Designing a minibinder for a Nitrososphaera protein

A phenylalanine, the only aromatic residue at the site, sits among leucines, methionines and prolines on a mostly helical surface with polar edges. That surface belongs to our target, a muconolactone isomerase domain-containing protein from Nitrososphaera.

Target sequence: MGAHLSCMLYLVIDAVKLEFVSPDLAVAQMKMLQQTFSIYRELKEQGKLKFAYAFADSPGGIMVLDVASNEELQQTLFLLPSMPLVNRTVRPLTEIKQVEDLITELESIVSSMPRTPGEKKPPSS

The starting minibinder, 91 residues long: MLREIIIYLKANKKALEAETDPKKAQKLANRTVEALENVFVINKADPELKEAIKEFERMQPEVKNVPELIELVKELIGVAERVLRRKEARQ

The predicted pose of the binder on its target:
């Protein structure tokens, strides 16, 4: 069966901590990012990286990872050479349909609740 | 900085030790050496990393295979953890 059987989606937001002190530092940072992007291509080929986009206005970007576990998430992220260079935020994602289903369930619950003490529900039919 | 580098080193050591395919292990090893070179250039002025950088510079030319890289990474972890402990003991 396929190697990937579960959908644990994570948004990863990386803000790059670049300091332009000297040309040598800038070159090393660029090589580091290029190496990281090479790994992104491998993850995409494996079906583990769904999307990656860079910020248009600042150093950094986002990626959406599809992994089997929190352990796989950590292993994937900790192996990225960019790891020491970024401030990272990780947020778990769910499908919008699941939120829609929850809203529908909540609306049903609220509609069946008493509105005030002593208030009677409208008679059914 | 020092804690993030320790985390990175430990993750790479674990991946190198776990990889059984010699071609994938060598690819990961080459990637690890290049990343460490860049990390240490970026952080060359960081006094917390001075000892780790010196140890990397001493050992890196002698690293010829995956087992030797694993030993380098182990030594760097040891150096970095000692520095971290000395810093925490002064506080």
């Amino acid at each position: 069966m396929g190697a990937h059987l579960s959908c644990m989606l994570y948004l990863v937001i990386d803000a790059v901590k670049l300091e332009f002190v000297s040309p040598d530092l800038a070159v090393a940072q660029m090589k580091m990012l290029q190496q990281t992007f090479s790994i992104y291509r491998e993850l995409k080929e494996q079906g583990k990286l769904k999307f990656a986009y860079a910020f248009a206005d600042s150093p950094g970007g986002i990626m959406v990872l599809d992994v089997a576990s929190n352990e796989e998430l950590q292993q994937t992220l900790f192996l990225l050479p960019s790891m020491p260079l970024v401030n990272r935020t990780v947020r778990p994602l769910t499908e919008i349909k699941q939120v829609e289903d929850l809203i529908t369930e909540l609306e049903s619950i609220v509609s069946s609740m008493p509105r005030t003490p002593g208030e009677k529900k409208p008679p059914s039919s | 900085m020092l804690r993030e580098i320790i985390i990175y080193l430990k993750a790479n050591k674990k991946a190198l030790e776990a990889e059984t395919d010699p071609k994938k292990a060598q690819k990961l090893a080459n990637r690890t050496v290049e990343a460490l070179e860049n990390v240490f250039v970026i952080n060359k002025a960081d006094p917390e990393l001075k000892e780790a950088i010196k140890e990397f510079e001493r050992m890196q030319p002698e690293v010829k295979n995956v087992p030797e890289l694993i030993e380098l990474v182990k030594e760097l972890i040891g150096v970095a953890e000692r520095v971290l402990r000395r810093k925490e003991a002064r506080q």

All structures and binding outcomes here are computed rather than measured. At the start, binder helix 1 lies against target F78, L79, P81, M83 and P84, while binder helix 2 runs along the target from A28 to E42. Each design edits the parent, meaning the best design so far, and its edits are kept only if it beats that parent.

Q: Is the effect of E4->Q with R31->Y on predicted affinity positive, negative, or null?

A: Strongly negative. In the parent, E4 on helix 1 rests against target M83 and P84. Binder R31, on helix 2, touches target I39, forms a salt bridge with E42 and has a backbone hydrogen bond to Q35. The variant cannot be placed reliably, so the missing positive charge is only a possible cause.

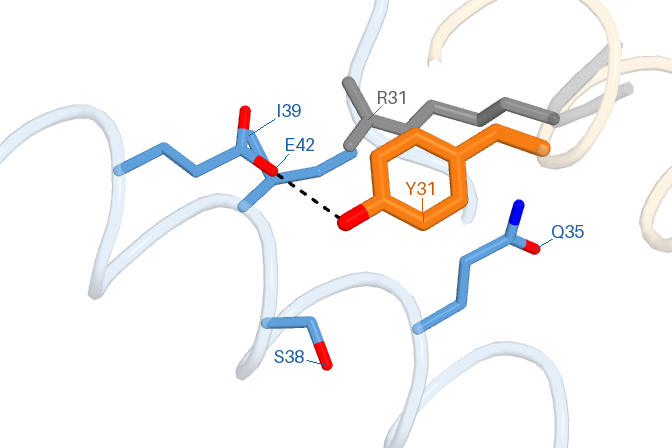
Binder edit R31->Y, with the old side chain gray, the new one orange, and target Q35, S38, I39 and E42 blue. Throughout, dashed lines are the polar contacts of just the one model drawn; the text follows the consensus of the predictions, so the two can differ.

Q: I'm curious: do I7->M and N38->F leave the target bound more firmly in the prediction?

A: No, less firmly. Binder M7 keeps isoleucine's contacts with target F78 and M83. On helix 2, N38 touches target A28, K31 and M32, whereas phenylalanine leaves K31 and adds L25, Q29 and L85. Neighboring binder residues V39 and V41 lose their original partners, suggesting that the ring displaces the helix.

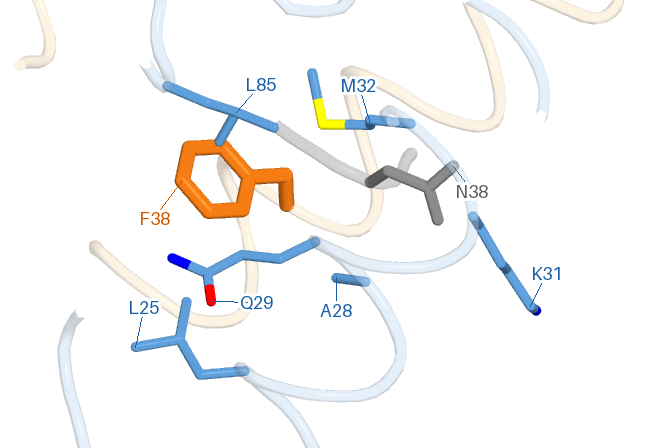
N38->F among target L25, A28, Q29, K31, M32 and L85.

Q: Would a variant with N12->Y and N38->H be expected to bind better or worse than the parent?

A: Worse. Binder N12 only grazes target L79, while tyrosine leans on it and hydrogen bonds to its backbone. However, binder H38 retains only target M32, and binder R31 loses its bond to target Q35. A new hydrogen bond need not outweigh losses elsewhere.

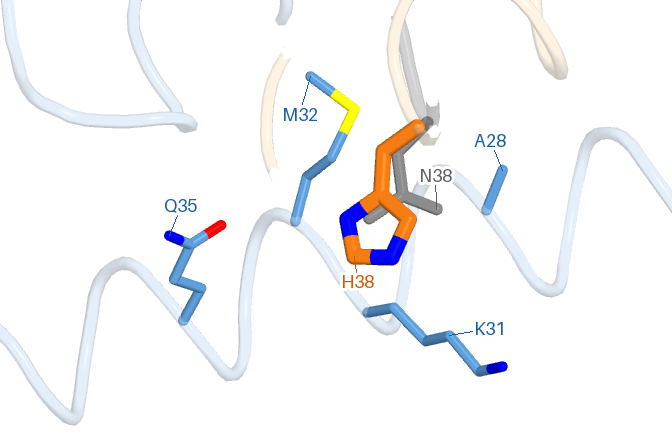
N38->H beside target A28, K31, M32 and Q35.

Q: Is predicted binding diminished by A11->S with I42->T?

A: Yes, greatly, and no dependable complex emerges. The parent's A11 sits against target F78, and its I42 meets target A28, Q29 and L85. Both edits bring hydroxyl groups to largely nonpolar contacts, where they may shed water without finding a replacement partner.

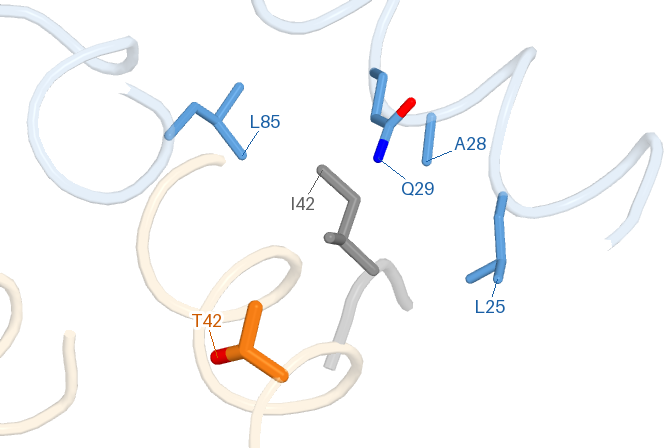
I42->T laid onto the parent's pose, near target L25, A28, Q29 and L85.

Q: Do I7->V and R31->A have a positive, negative, or null effect on computed affinity?

A: Negative, by a wide margin. Valine shortens the binder side chain that reaches target F78 and M83, and alanine cannot form arginine's salt bridge to target E42. Either loss could matter, but the modelled arrangement is too uncertain to show the new contacts.

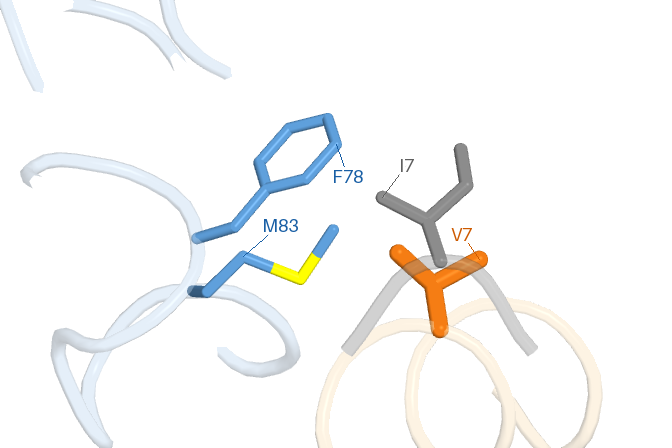
I7->V next to target F78 and M83.

Q: I'd appreciate your insight: are Y8->H and N38->S predicted to hold the target more firmly?

A: Yes, more firmly. On helix 1, histidine keeps tyrosine's contacts with target L79 and P81 and adds a hydrogen bond to the backbone of F78. Its compact ring plausibly puts a nitrogen at a suitable distance. Binder S38 touches only target M32, giving up A28 and K31. The edits cannot be credited separately, and both pass into the new parent.

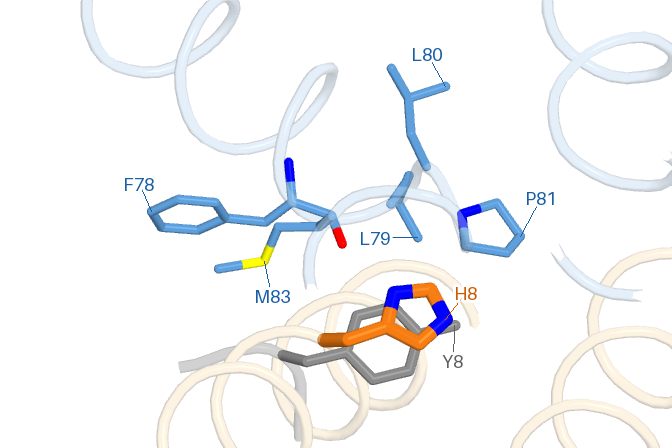
Y8->H with target F78, L79, L80, P81 and M83.

Q: Would S38->E with V41->M bind better or worse than this new parent, as modelled?

A: Worse. Binder E38 keeps target M32, reaches A28 and forms a salt bridge with K31. A turn along helix 2, methionine keeps valine's contact with target A28 but loses D24. Binder I5 and E34 also part from target P84 and Q35, respectively, so the longer side chains may disturb the wider fit.

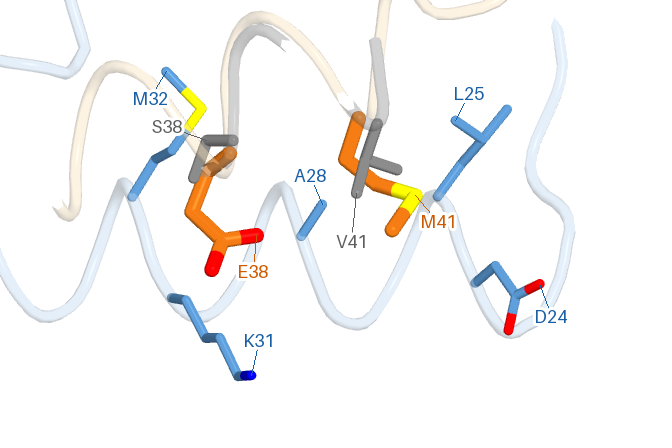
S38->E and V41->M facing target D24, L25, A28, K31 and M32.

Q: Is computed binding diminished in the variant carrying M1->I and E4->L?

A: Yes, sharply. In the parent, the terminal M1 touches target P84, and E4 touches target M83 and P84. Greasier side chains might seem suited to such partners, yet the variant finds no convincing placement. The contacts do not explain why.

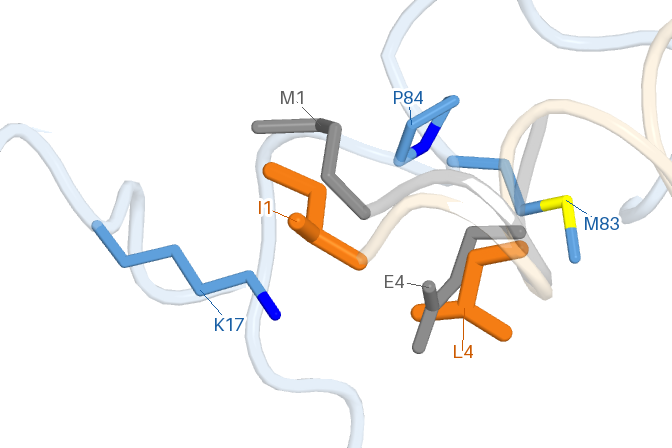
E4->L and M1->I near target K17, M83 and P84.

Q: Is the predicted effect of I7->M with A11->M on affinity positive, negative, or null?

A: Heavily negative. Binder position 7 keeps target F78 but loses M83. Binder M11 lies against target Q75, F78 and L79, without the backbone hydrogen bond to Q75 that alanine has in this parent. The extra bulk may hold helix 1 away from the target.

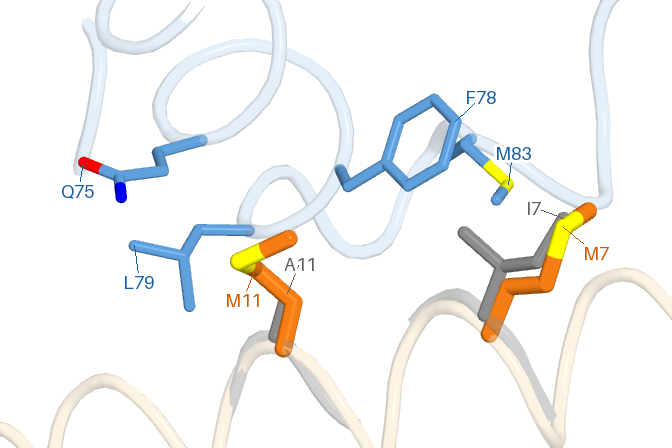
A11->M and I7->M against target Q75, F78, L79 and M83.

Q: What do you think: should we expect a firmer hold on the target from I5->L and K44->N?

A: No, a much weaker one is predicted. Binder I5 touches target P84 and binder K44 just brushes target D24, but neither replacement keeps a lasting contact. Helix 2 also loses contacts with target D24, M32 and Q35, hinting that edits at the margins can shift the whole interface.

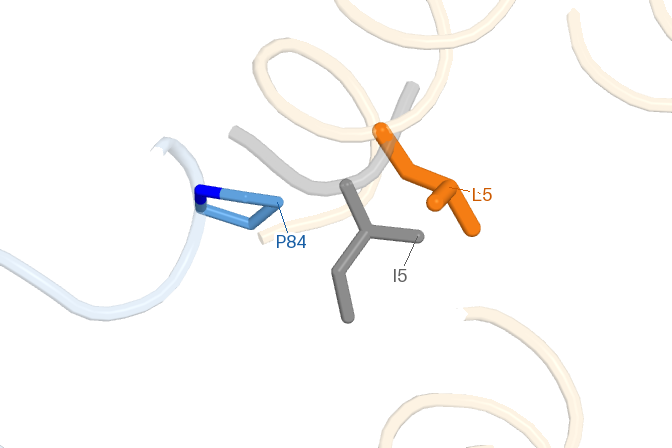
I5->L beside target P84.

Q: Would the variant with V33->R and A80->L be predicted to bind better or worse than the parent?

A: Far better. Neither position 33 on helix 2 nor position 80 on helix 4 consistently touches the target, before or after, so contacts do not explain the gain. Arginine favors helices more than valine does, and leucine might fill space within the binder, but these are conjectures. Both edits are carried forward.

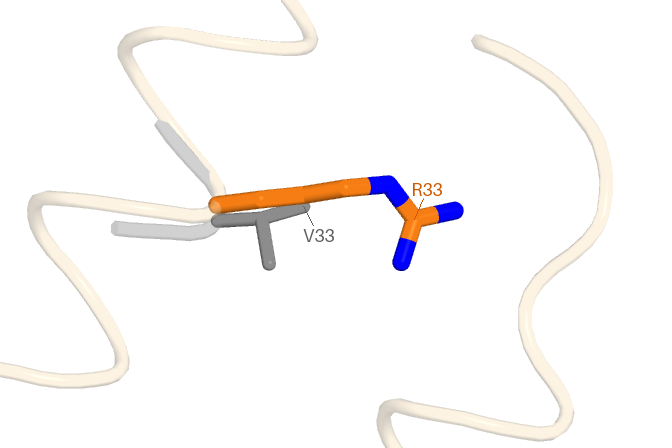
V33->R, with no target residue close enough to draw.

Q: Is modelled binding diminished by A45->Y and E51->P?

A: Yes, diminished. Binder position 45 lies in a loop and position 51 in helix 3, and neither engages the target in either form. Binder V41 even gains a contact with target L25. The interface offers no clear explanation, though proline might strain helix 3.

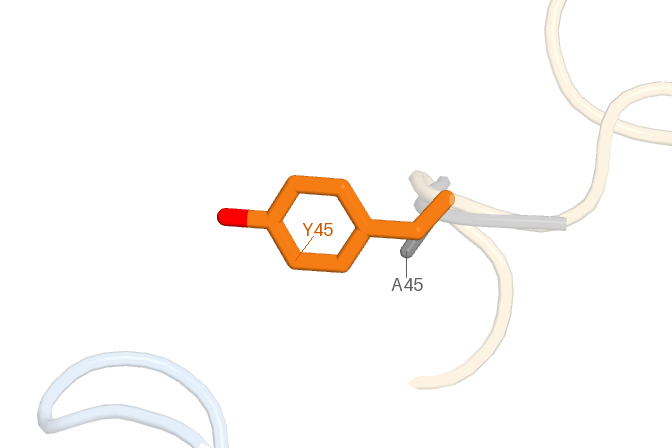
A45->Y, with no target residue near enough to show.

Q: Are A15->P and S38->G together positive, negative, or null for predicted affinity?

A: Very negative. Binder position 15 loses its contact with target L79, and glycine scarcely reaches target M32, where serine rests. Proline lacks the backbone hydrogen that helices use for bonding, and glycine adds flexibility, so both binding helices may also be less stable.

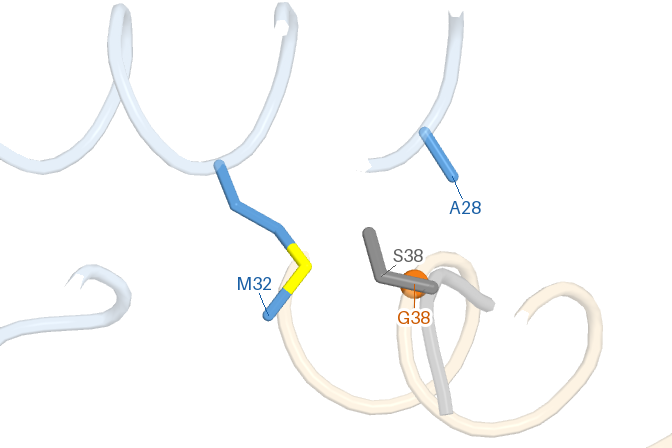
S38->G opposite target A28 and M32.

Q: I wonder, do H8->M and A11->I leave the target more firmly bound in the model?

A: No, far less firmly, with no trustworthy arrangement of the complex. In this parent, H8 hydrogen bonds to the backbone of both target F78 and L80, a role methionine cannot fill. Isoleucine may also crowd the spot where binder A11 nestles against target F78 and L79.

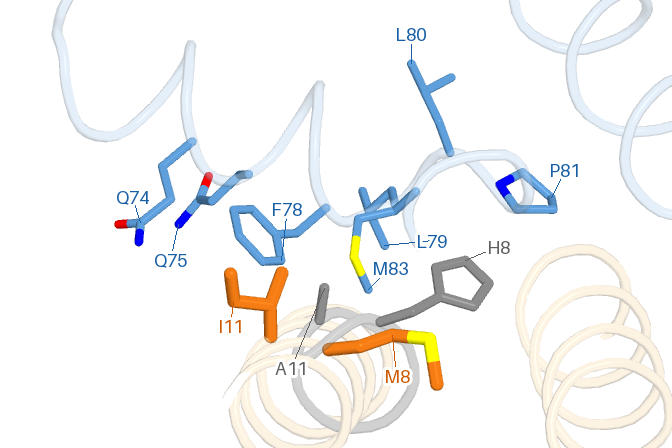
H8->M and A11->I with target Q74, Q75, F78, L79, L80, P81 and M83.

Q: Would R31->H with I42->W give better or worse predicted binding than the parent?

A: Much worse. Binder H31 still touches target I39, but a hydrogen bond replaces the salt bridge to target E42, and binder K27 loses its bridge too. At binder position 42, tryptophan keeps target L25 and trades M32 for Q29 and L85. Lost charge pairing and excess bulk are both plausible causes.

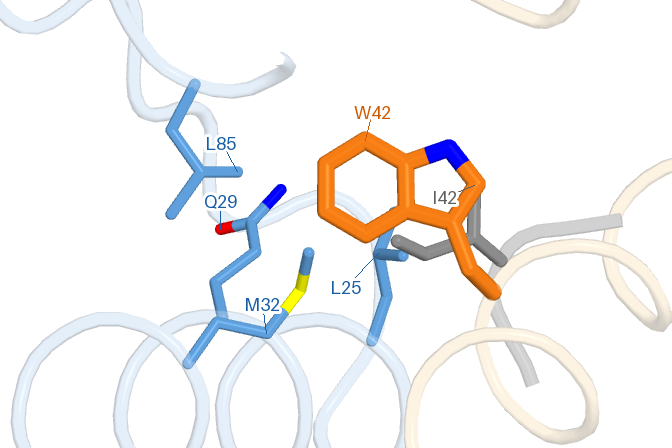
I42->W among target L25, Q29, M32 and L85.

Q: Is binding expected to be diminished with H8->F and V41->I?

A: Yes, severely. Phenylalanine lies against target L79, L80 and P81 but cannot make histidine's hydrogen bonds, and binder A11 loses its bond to target Q75. Binder I41 keeps target A28 while leaving D24. A ring alone may be insufficient at position 8, although the second edit clouds that inference.

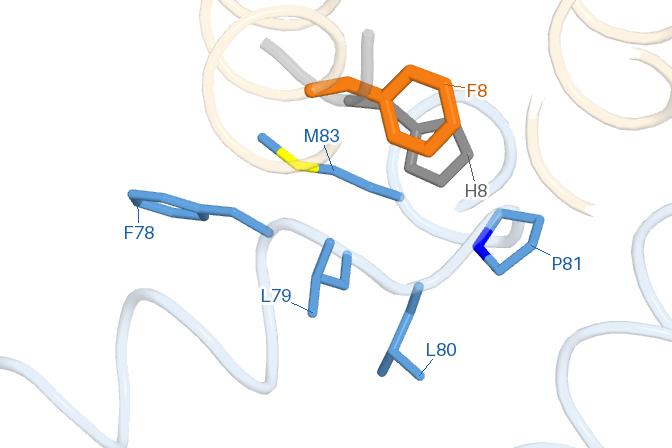
H8->F beside target F78, L79, L80, P81 and M83.

Q: Is the effect of E4->Y and I42->E on modelled affinity positive, negative, or null?

A: Strongly negative. Binder Y4 preserves the contacts with target M83 and P84. Glutamate at binder position 42, however, gives up isoleucine's hold on target L25 and M32. A charged group probably prefers water to those nonpolar side chains.

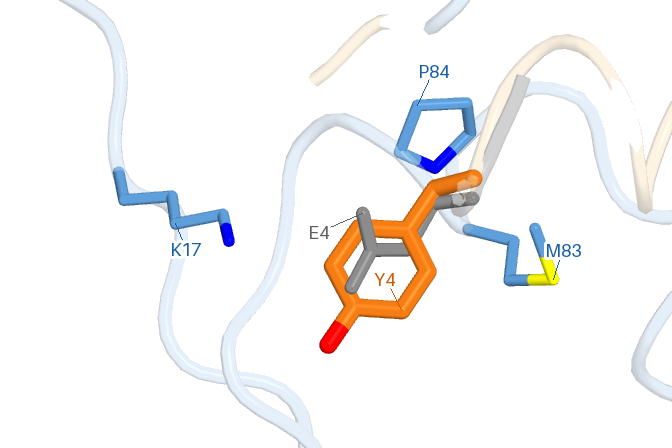
E4->Y near target K17, M83 and P84.

Q: I'd welcome your view: do A11->G and R31->W make for a firmer predicted complex?

A: No, a far looser one. Binder G11 only skims target F78 and L79 and lacks the bond to Q75. Binder W31 covers target I39 and E42 but offers the glutamate no opposite charge. Both alanine's methyl group and arginine's charge may be missed.

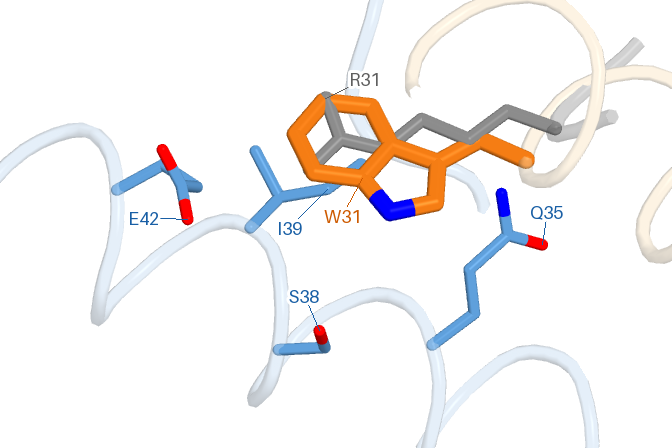
R31->W facing target Q35, S38, I39 and E42.

Q: Would H8->F paired with K50->A be computed to bind better or worse than the parent?

A: Far worse. Binder position 50, on helix 3, makes no lasting target contact either way. Binder F8 again touches target L79, L80 and P81 without the hydrogen bonds to the target backbone. The same result beside a different companion edit strengthens the inference that those bonds matter.

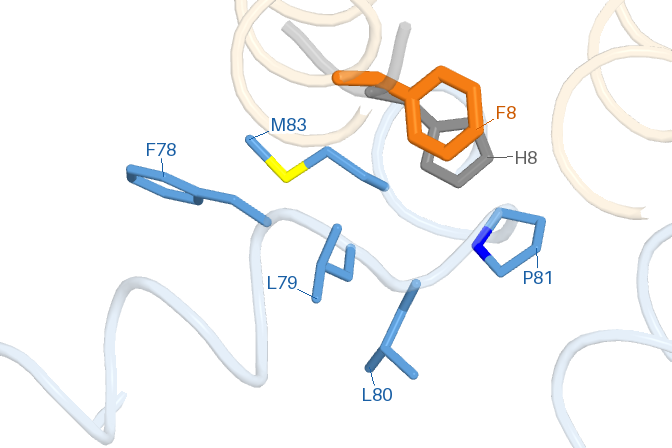
H8->F with target F78, L79, L80, P81 and M83.

The best design overall carries Y8->H, V33->R, N38->S and A80->L. Its interface is modelled with confidence, and it is predicted to bind far better than the start.

Its sequence: MLREIIIHLKANKKALEAETDPKKAQKLANRTREALESVFVINKADPELKEAIKEFERMQPEVKNVPELIELVKELIGVLERVLRRKEARQ

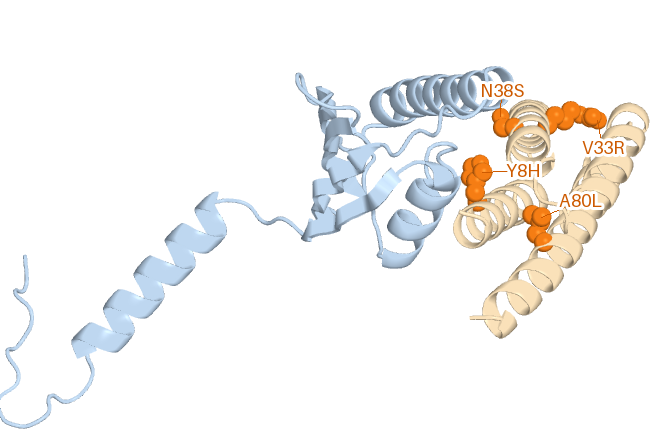
The whole final complex, with the target pale blue, the binder pale orange and side chains that differ from the start as orange spheres.

Since every design changes two residues, preferences at single positions remain inferences. The largest predicted gain comes from binder R33 and L80 together, so positions away from the interface deserve attention too.

On helix 1, the predictions favor a close fit around target F78 through P84. Binder H8 supplies a compact ring that hydrogen bonds to the target backbone, and alanines at 11 and 15 allow a close approach. Binder E4, I5 and I7 between them cover target F78, M83 and P84.

On helix 2, they favor positive charges at binder K27 and R31 opposite target E42, and binder E34 bonded to target Q35. Farther along, they favor a small serine at 38 against target M32, and modest nonpolar side chains at 41 and 42 against target D24, L25, A28 and M32. They advise against losing the hydrogen bonds at binder position 8, replacing alanine at 11, removing the charge at 31, adding bulk at 38, making 42 polar or very large, and putting proline or glycine into the binding helices.